# Editing a nanobody against a Gordonia PPOX class F420-dependent oxidoreductase

Target sequence: MSEPTLSDPAIRDFLTSGTKTGHLGYTAADGRPLVVPVWFVLDGDRIAFNTGATTAKGRALLRDSRVVMAVDLPEPPFGFVQVQGIARVTDDLDEVRRIATMCGARYMGAERAEEFGARNGVTGELGIWIEPSKVIASLDVTA

Starting nanobody, numbered sequentially rather than by an antibody scheme: DVQLVESGGGLVQPGGSLRLSCAASESTFLKNLVAWYRQGPGEQRELVAVIFRDGSTRYADSVKGRFTISRDNAKNMVYLLMSNLRPEDTAVYYCNRNPPDPWGQGTQVTVSS

The two are predicted to dock like this:
């Protein structure tokens, strides 16, 4: 039986439908697990999002690339996807802006995509790709 | 894998200066931000300074105004100039461009006690 991947159409549909946020898990400097919601999109077979280099999560990702993201449906059938992987960081402003624009389009609509691209596609902001190492999916928890 | 080599550490008196160097075996520094980190005795590794590909920089509050990160793209080198050193700056210093790249051995900086 093959392992779930981000190329699976059902998983991709779950991750991209609506405006569900990604609950990003990362490691604090002292080893504590931390979790925060982030806007995300799929960029090929990777999850992509932005964060500031000097925020708590930005500093953590520059220190430790191990991450997890959980995305859930907060209503029946209460499905979820968990993606475990490694963070790849870019400060290429064209890429940062591209990712920020896609996130803006997803969460605020196409008409505001460029506004968020310009707002978040600036020096000091990072683009992050999660390269998956393991995907866990349970798309119909209450069935 | 990129091998990162830190150098330039040593013993220095409080108020002194040192310049640390970070060399990579490949020119990928030109395509990535680079950061310096340090790990003091019994402490976790902490971010000290970042230089972005466009040359802009960011610093931890504890070193702002005293440390300067810089890059020489022609030599594929990144530097950390440390001025007005204090005993609490004693640590092993590391550079890295994008964890999870393997950490180097680091370079020890000891501010005299």
């Amino acid at each position: 039986m093959s392992e779930p991947t981000l190329s699976d159409p059902a998983i991709r549909d779950f991750l991209t439908s609506g405006t569900k946020t990604g609950h990003l898990g990362y490691t604090a400097a002292d080893g504590r697990p931390l979790v925060v919601p982030v806007w995300f999109v799929l960029d090929g077979d990777r999850i992509a999002f932005n964060t500031g280099a000097t925020t708590a999560k930005g500093r953590a990702l520059l220190r430790d690339s191990r991450v997890v993201m959980a995305v859930d449906l907060p209503e029946p059938p209460f499905g979820f996807v968990q993606v475990q992987g490694i963070a790849r960081v870019t400060d290429d402003l064209d890429e940062v802006r591209r990712i920020a624009t896609m996130c803006g389009a997803r969460y605020m609509g196409a008409e505001r995509a460029e506004e968020f691209g310009a707002r978040n596609g600036v020096t000091g902001e990072l683009g992050i790709w999660i390269e998956p190492s393991k995907v866990i999916a349970s798309l119909d928890v209450t069935a | 894998d990129v091998q990162l080599v830190e150098s330039g550490g040593g013993l220095v008196q409080p108020g002194g200066s040192l310049r640390l160097s970070c060399a990579a075996s490949e020119s990928t520094f030109l395509k990535n931000l680079v950061a310096w980190y340090r790990q003091g005795p019994g402490e976790q590794r902490e971010l000290v300074a970042v230089i972005f590909r466009d040359g802009s920089t960011r610093y931890a509050d504890s070193v702002k105004g005293r440390f300067t990160i810089s890059r020489d793209n022609a030599k594929n080198m990144v530097y950390l100039l440390m001025s007005n050193l204090r005993p609490e700056d004693t640590a092993v210093y590391y550079c890295n461009r994008n964890p999870p790249d393997p950490w180097g051995q680091g370079t020890q900086v000891t501010v005299s006690s």

All structures and outcomes here were predicted by a model and, though plausible, have not been checked by experiment.

## N32->W

The first candidate, N32->W, was inferior to the parent sequence by the score. In the binder's CDR1, N32 had only grazed target D91, and with tryptophan there the model could not place the binder reliably. So faint an original contact did little to explain the setback.

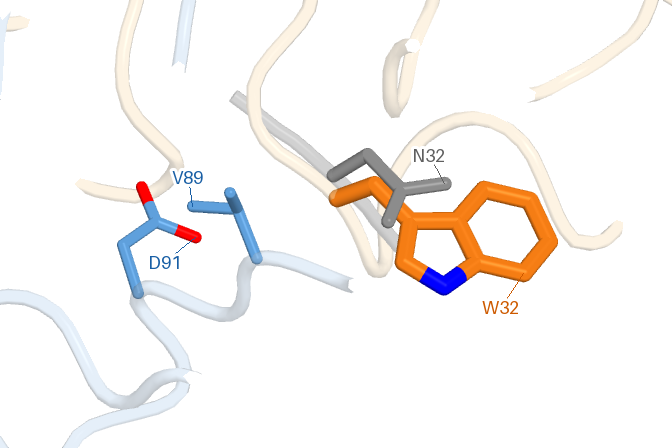
N32->W near target V89 and D91, with the old side chain gray, the new one orange and target residues blue. These views use one predicted model apiece and draw its polar contacts as dashes; some don't hold up in repeat predictions, and the text doesn't count them.

## L33->Y + N98->W

Together, L33->Y + N98->W proved far inferior by the score. Binder L33 in CDR1 had rested against target L62 and D91, hydrogen bonding to D91 through its backbone, while N98 in CDR3 lay against target V89. No dependable pose remained. The larger rings may have disturbed that fit, but this candidate could not separate their effects.

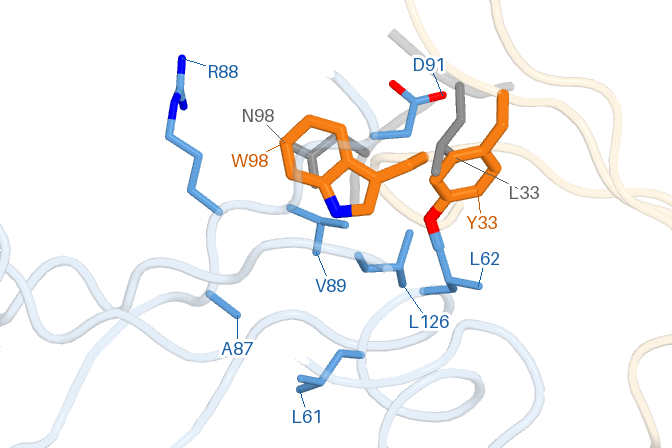
L33->Y + N98->W among target residues including L62, V89 and D91.

## R53->Y

By the score, R53->Y was inferior. This CDR2 arginine had formed salt bridges with target D91 and D92, plus a backbone hydrogen bond to D91. With tyrosine, the binder's placement became uncertain, perhaps because a large neutral ring suited this acidic loop poorly.

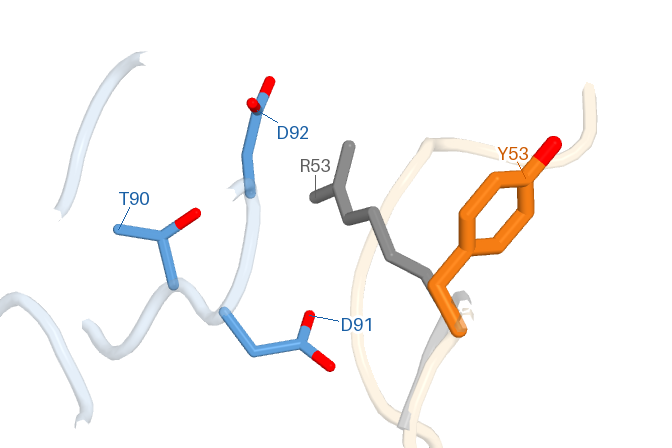
R53->Y beside target T90, D91 and D92.

## N98->L

N98->L also came out inferior by the score. Binder N98 had touched target V89, seemingly a natural partner for leucine, yet the candidate had no reliable pose. The contacts did not reveal why.

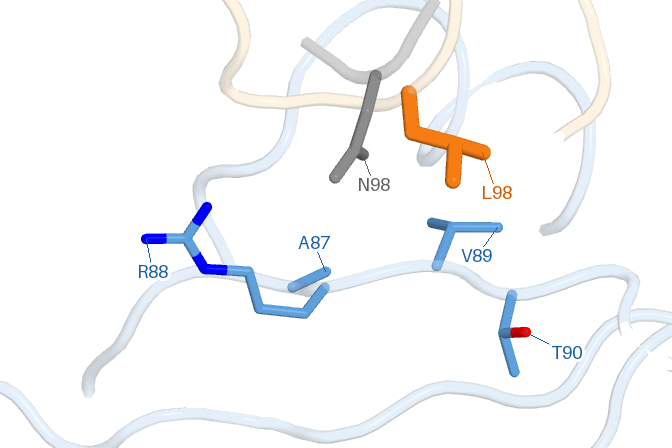
N98->L alongside target A87, R88, V89 and T90.

## F52->K

The F52->K candidate was far inferior by the score. The CDR2 phenylalanine had sat against target A53, D91 and G124, and lysine left the complex without a convincing arrangement. A possible charge pair with D91 apparently could not replace a flat hydrophobic surface.

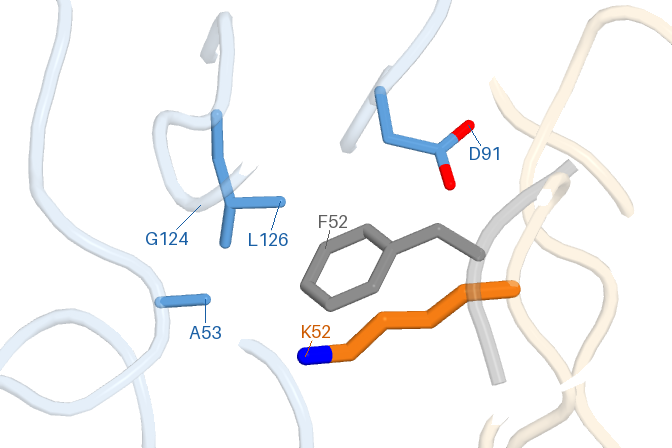
F52->K with target A53, D91, G124 and L126.

## R58->F + P99->S

R58->F + P99->S was about level with the parent sequence by the score. The pose shifted, and binder position 58 in CDR2 traded target T54 for R59. In CDR3, P99 had lain against target L62 and R63, whereas serine merely brushed S65 and I86 through V89.

Binder N32 gained hydrogen bonds to target T90 and the D91 backbone, while binder Q44 left target A29 and D30, and F52 left D91. Gains and losses may have cancelled, and neither edit was kept.

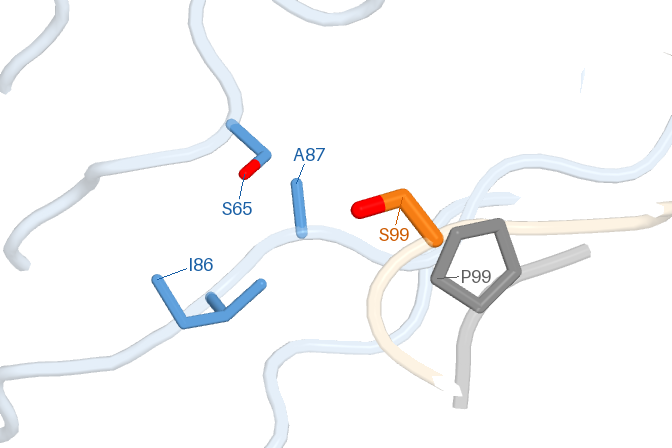
P99->S near target S65, I86 and A87, with the old binder laid onto the new pose.

## N32->E + N98->W

With N32->E + N98->W, the candidate was essentially unchanged by the score and was not adopted. Binder E32 skimmed target D91 as asparagine had, W98 kept the contact with target V89, and binder R53 lost its packing against D91. Tryptophan could therefore fit at 98, at least alongside E32, which cast suspicion on L33->Y in the earlier pair.

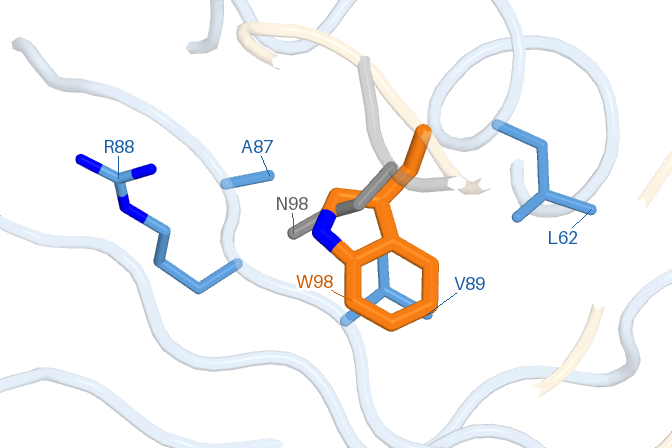
N98->W with target L62, A87, R88 and V89.

## K31->Y + L33->Y

K31->Y + L33->Y was far inferior by the score. Binder K31 in CDR1 had hardly reached target D91, whereas L33 had been seated against L62 and D91. Again no trustworthy pose emerged. Tyrosine at 33 was common to two large setbacks, suggesting limited room there, though it was never tested alone.

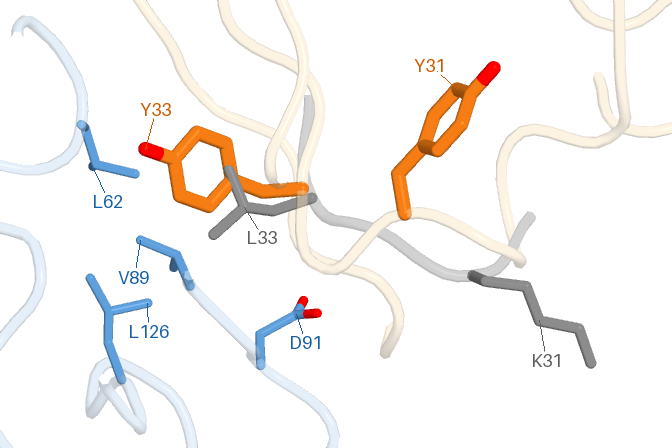
K31->Y + L33->Y laid onto the parent sequence's pose, near target L62, V89, D91 and L126.

## F52->Q

By the score, F52->Q was far inferior to the parent sequence. Removing the binder's ring from target A53, D91 and G124 again left the placement unresolved. Since neutral glutamine fared like lysine, the likely problem was the lost aromatic packing rather than added charge.

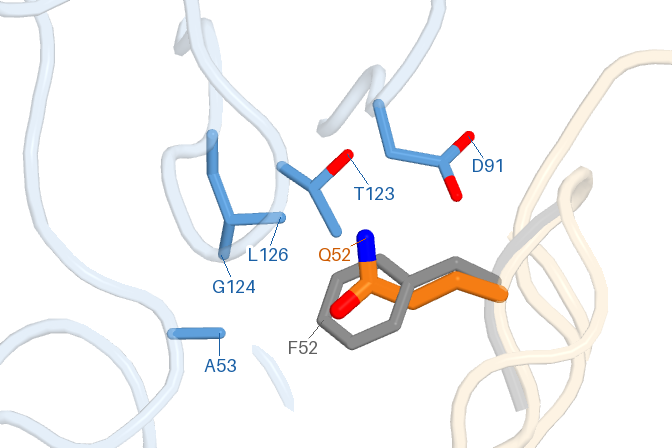
F52->Q amid target A53, D91, T123, G124 and L126.

## L33->R + P99->W

The pair L33->R + P99->W ended up far inferior by the score. Binder L33 and P99 had both leaned on target L62, with P99 also meeting R63, and the model found no credible pose without them. Replacing two compact nonpolar side chains with larger ones may have spoiled the fit around L62, though either edit could have been responsible.

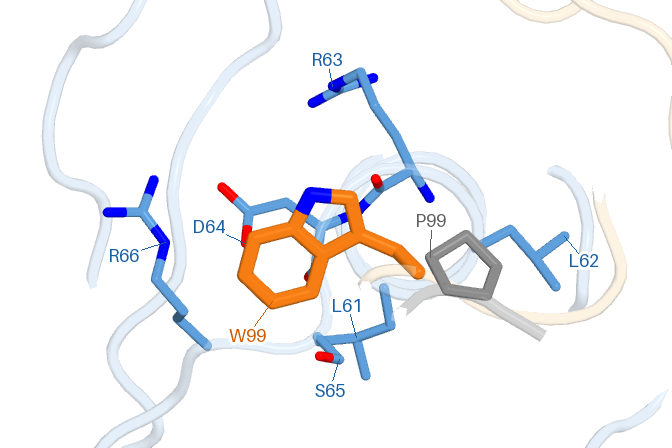
P99->W laid onto the parent sequence's pose, beside target L61 through R66.

## P100->A

P100->A was superior by the score and became the parent sequence. Like the proline, this CDR3 alanine made only glancing contact with target S65, I86, A87 and R88. The changes lay elsewhere: binder D101 gained a salt bridge with target R88, while binder Q44 left target A29 and D30, and F52 left G124. Removing one of two consecutive prolines may have let CDR3 settle more comfortably against the target strand.

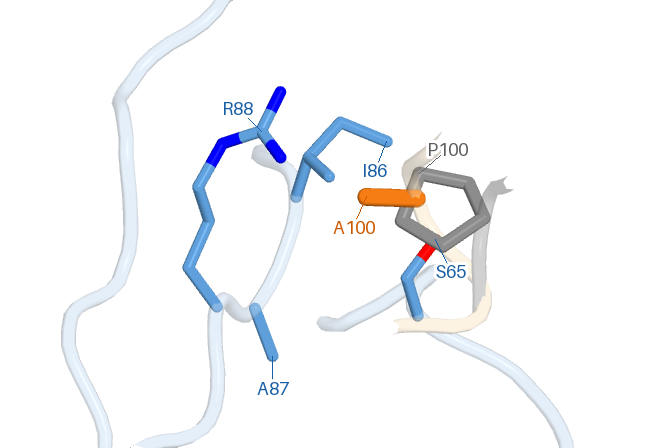
P100->A next to target S65, I86, A87 and R88.

## D101->N

D101->N was far superior by the score and was carried forward. At this CDR3 position, the salt bridge to target R88 became a hydrogen bond. Binder N32 gained packing against target T90, N98 reached target L62, and R58 moved from target T54 to R59. Binder R53 lost its salt bridge to target D92.

The contacts did not fully explain so large a gain. One possibility was that a neutral amide, cheaper to strip of water than a carboxylate, allowed better seating overall.

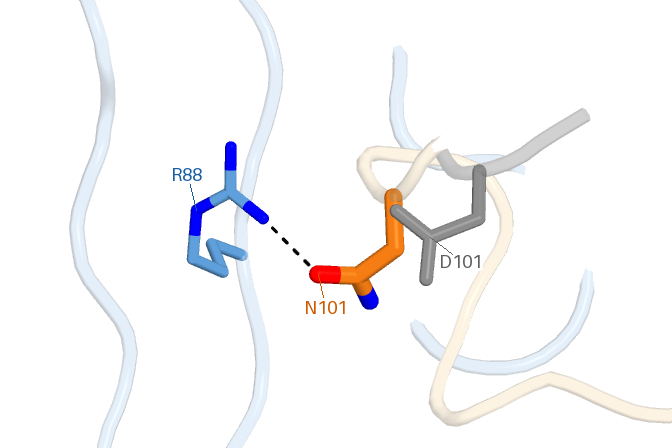
D101->N beside target R88.

## N32->I + R58->Q

Against the updated parent sequence, N32->I + R58->Q was inferior by the score. Binder N32 had been hydrogen bonding to target T90 and the D91 backbone, while isoleucine, unable to do so, simply rested on D92. Binder Q58 kept arginine's hydrogen bond to the target A53 backbone and removed a positive charge near target R59, but no longer packed against it.

Binder L47 gained contact with target R63, while N98 lost L62 and P99 lost R63. The missing hydrogen bonds may have mattered, but neither edit was isolated.

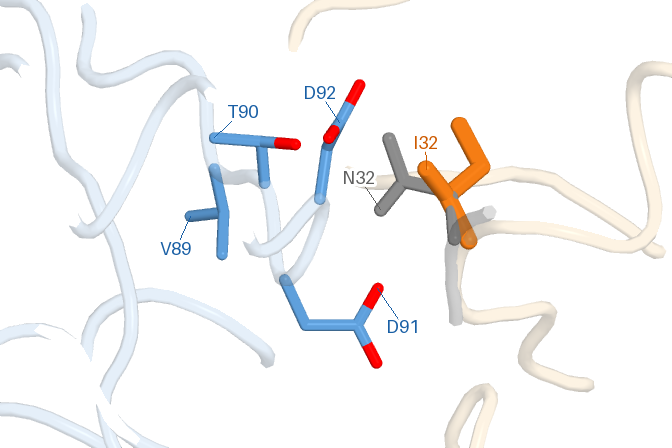
N32->I near target V89, T90, D91 and D92.

## R53->S + N98->G

R53->S + N98->G was superior by the score, and both edits entered the parent sequence. Binder S53 kept the backbone hydrogen bond to target D91 and added bonds to that residue's side chain and backbone. Binder N98 had touched target L62 and V89 and hydrogen bonded to the A87 and V89 backbones, whereas glycine made no lasting contact.

Meanwhile, binder K31 gained a salt bridge with target D92, and P99 spread onto target L61 and D64. Smaller residues may have let both loops nestle closer, though the credit belonged to the pair.

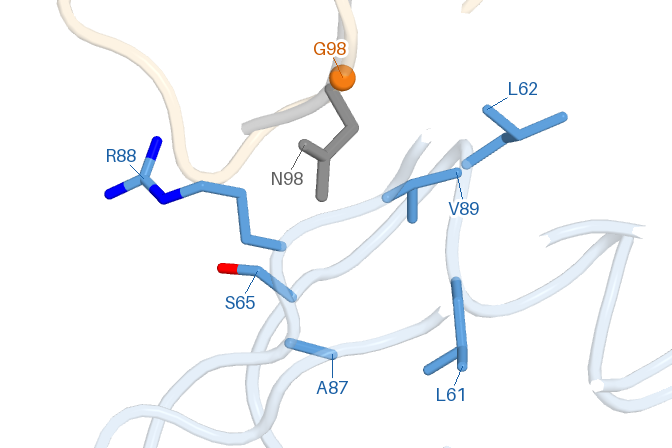
N98->G with target L61, L62, S65, A87, R88 and V89.

## L33->A + R97->Q

By the score, L33->A + R97->Q was inferior. Binder A33 retained the backbone hydrogen bond to target D91 but lost leucine's packing against L62 and D91. Position 97 in CDR3 only skirted target V89 before and after. The lost packing was the more visible explanation, although R97->Q could have contributed.

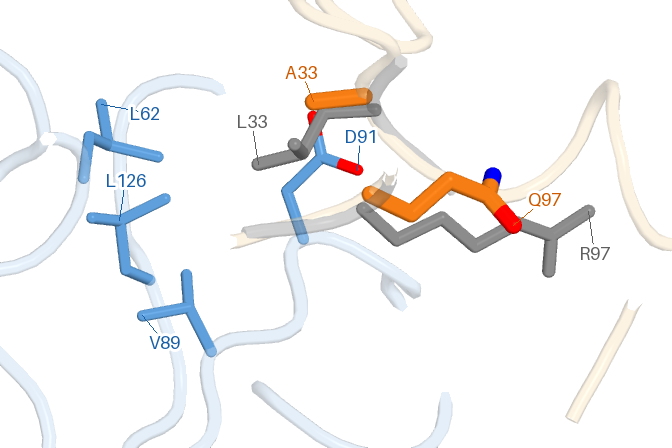
L33->A + R97->Q near target L62, V89, D91 and L126.

## N32->R

N32->R was roughly tied with the parent sequence by the score and was not retained. The binder gave up asparagine's hydrogen bonds to target T90 and the D91 backbone for a salt bridge with target E95. One polar interaction appeared to compensate for the others.

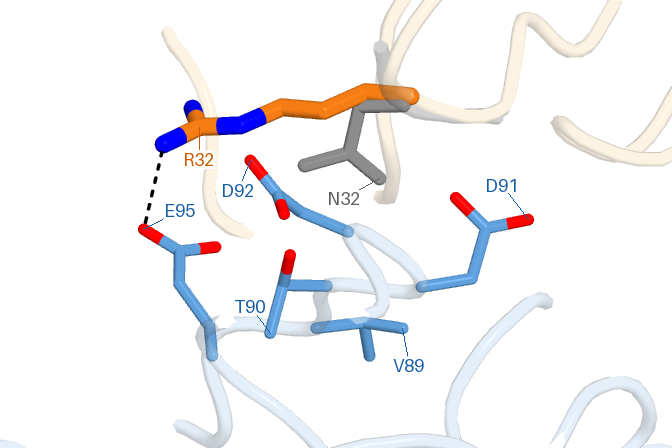
N32->R with target V89, T90, D91, D92 and E95.

## S53->Y + P99->G

S53->Y + P99->G was far inferior by the score. Binder Y53 kept only its backbone hydrogen bond to target D91. Binder P99 had covered target L61 through S65, while glycine offered just a backbone hydrogen bond to S65.

Binder F52 also lost target A53. New contacts from binder V50 to target L62, and from the R97 and G98 backbones to target R88 and V89, did not make up the difference. Tyrosine at 53 had already fared poorly alone, and losing proline's packing and rigidity may have added to the cost.

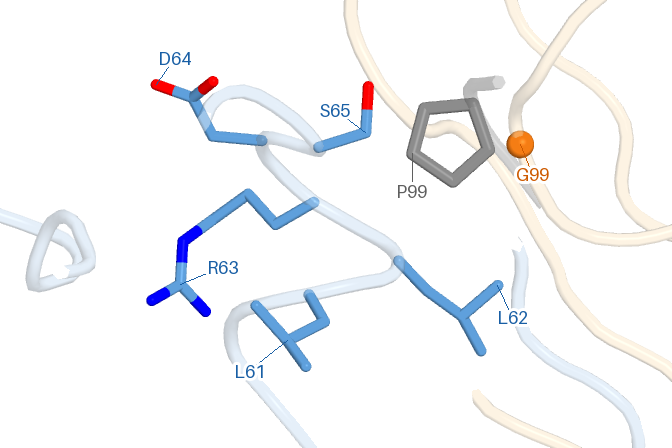
P99->G beside target L61 through S65.

## The resulting design and what the target favors

The best design carried R53->S + N98->G + P100->A + D101->N. It was far superior to the start by the score, with a confidently modelled interface.

Final sequence: DVQLVESGGGLVQPGGSLRLSCAASESTFLKNLVAWYRQGPGEQRELVAVIFSDGSTRYADSVKGRFTISRDNAKNMVYLLMSNLRPEDTAVYYCNRGPANPWGQGTQVTVSS

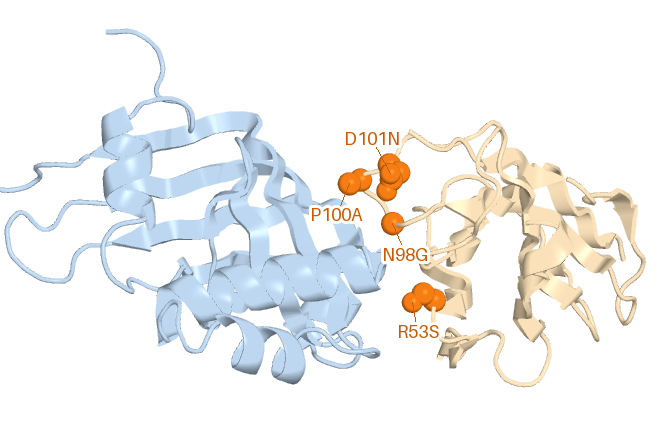
The whole final complex, with the target pale blue, the binder pale orange and side chains that differ from the start as orange spheres.

The predictions favored nonpolar packing around target L62, supplied by binder L33, L47, F52 and P99, with framework Y37 hydrogen bonding to the L62 backbone. The clearest case was for an aromatic ring at 52. Leucine at 33 and proline at 99 were supported only by paired edits, and serine at 99 was tolerated in one pair.

Along target T90 through D94, the model favored polar partners: a small hydrogen-bonding serine at binder position 53, asparagine or arginine at 32, and K31 forming salt bridges with D92 and D94. In CDR3, it preferred alanine at 100, against target I86 and R88, and neutral asparagine over aspartate at 101, although the N101 hydrogen bond was not among the final contacts. Glycine at 98 was favored in combination with S53.

The predictions argued against lysine or glutamine at binder position 52, tyrosine at 53, tryptophan at 32, leucine at 98 and, less directly, larger or much smaller side chains at 33.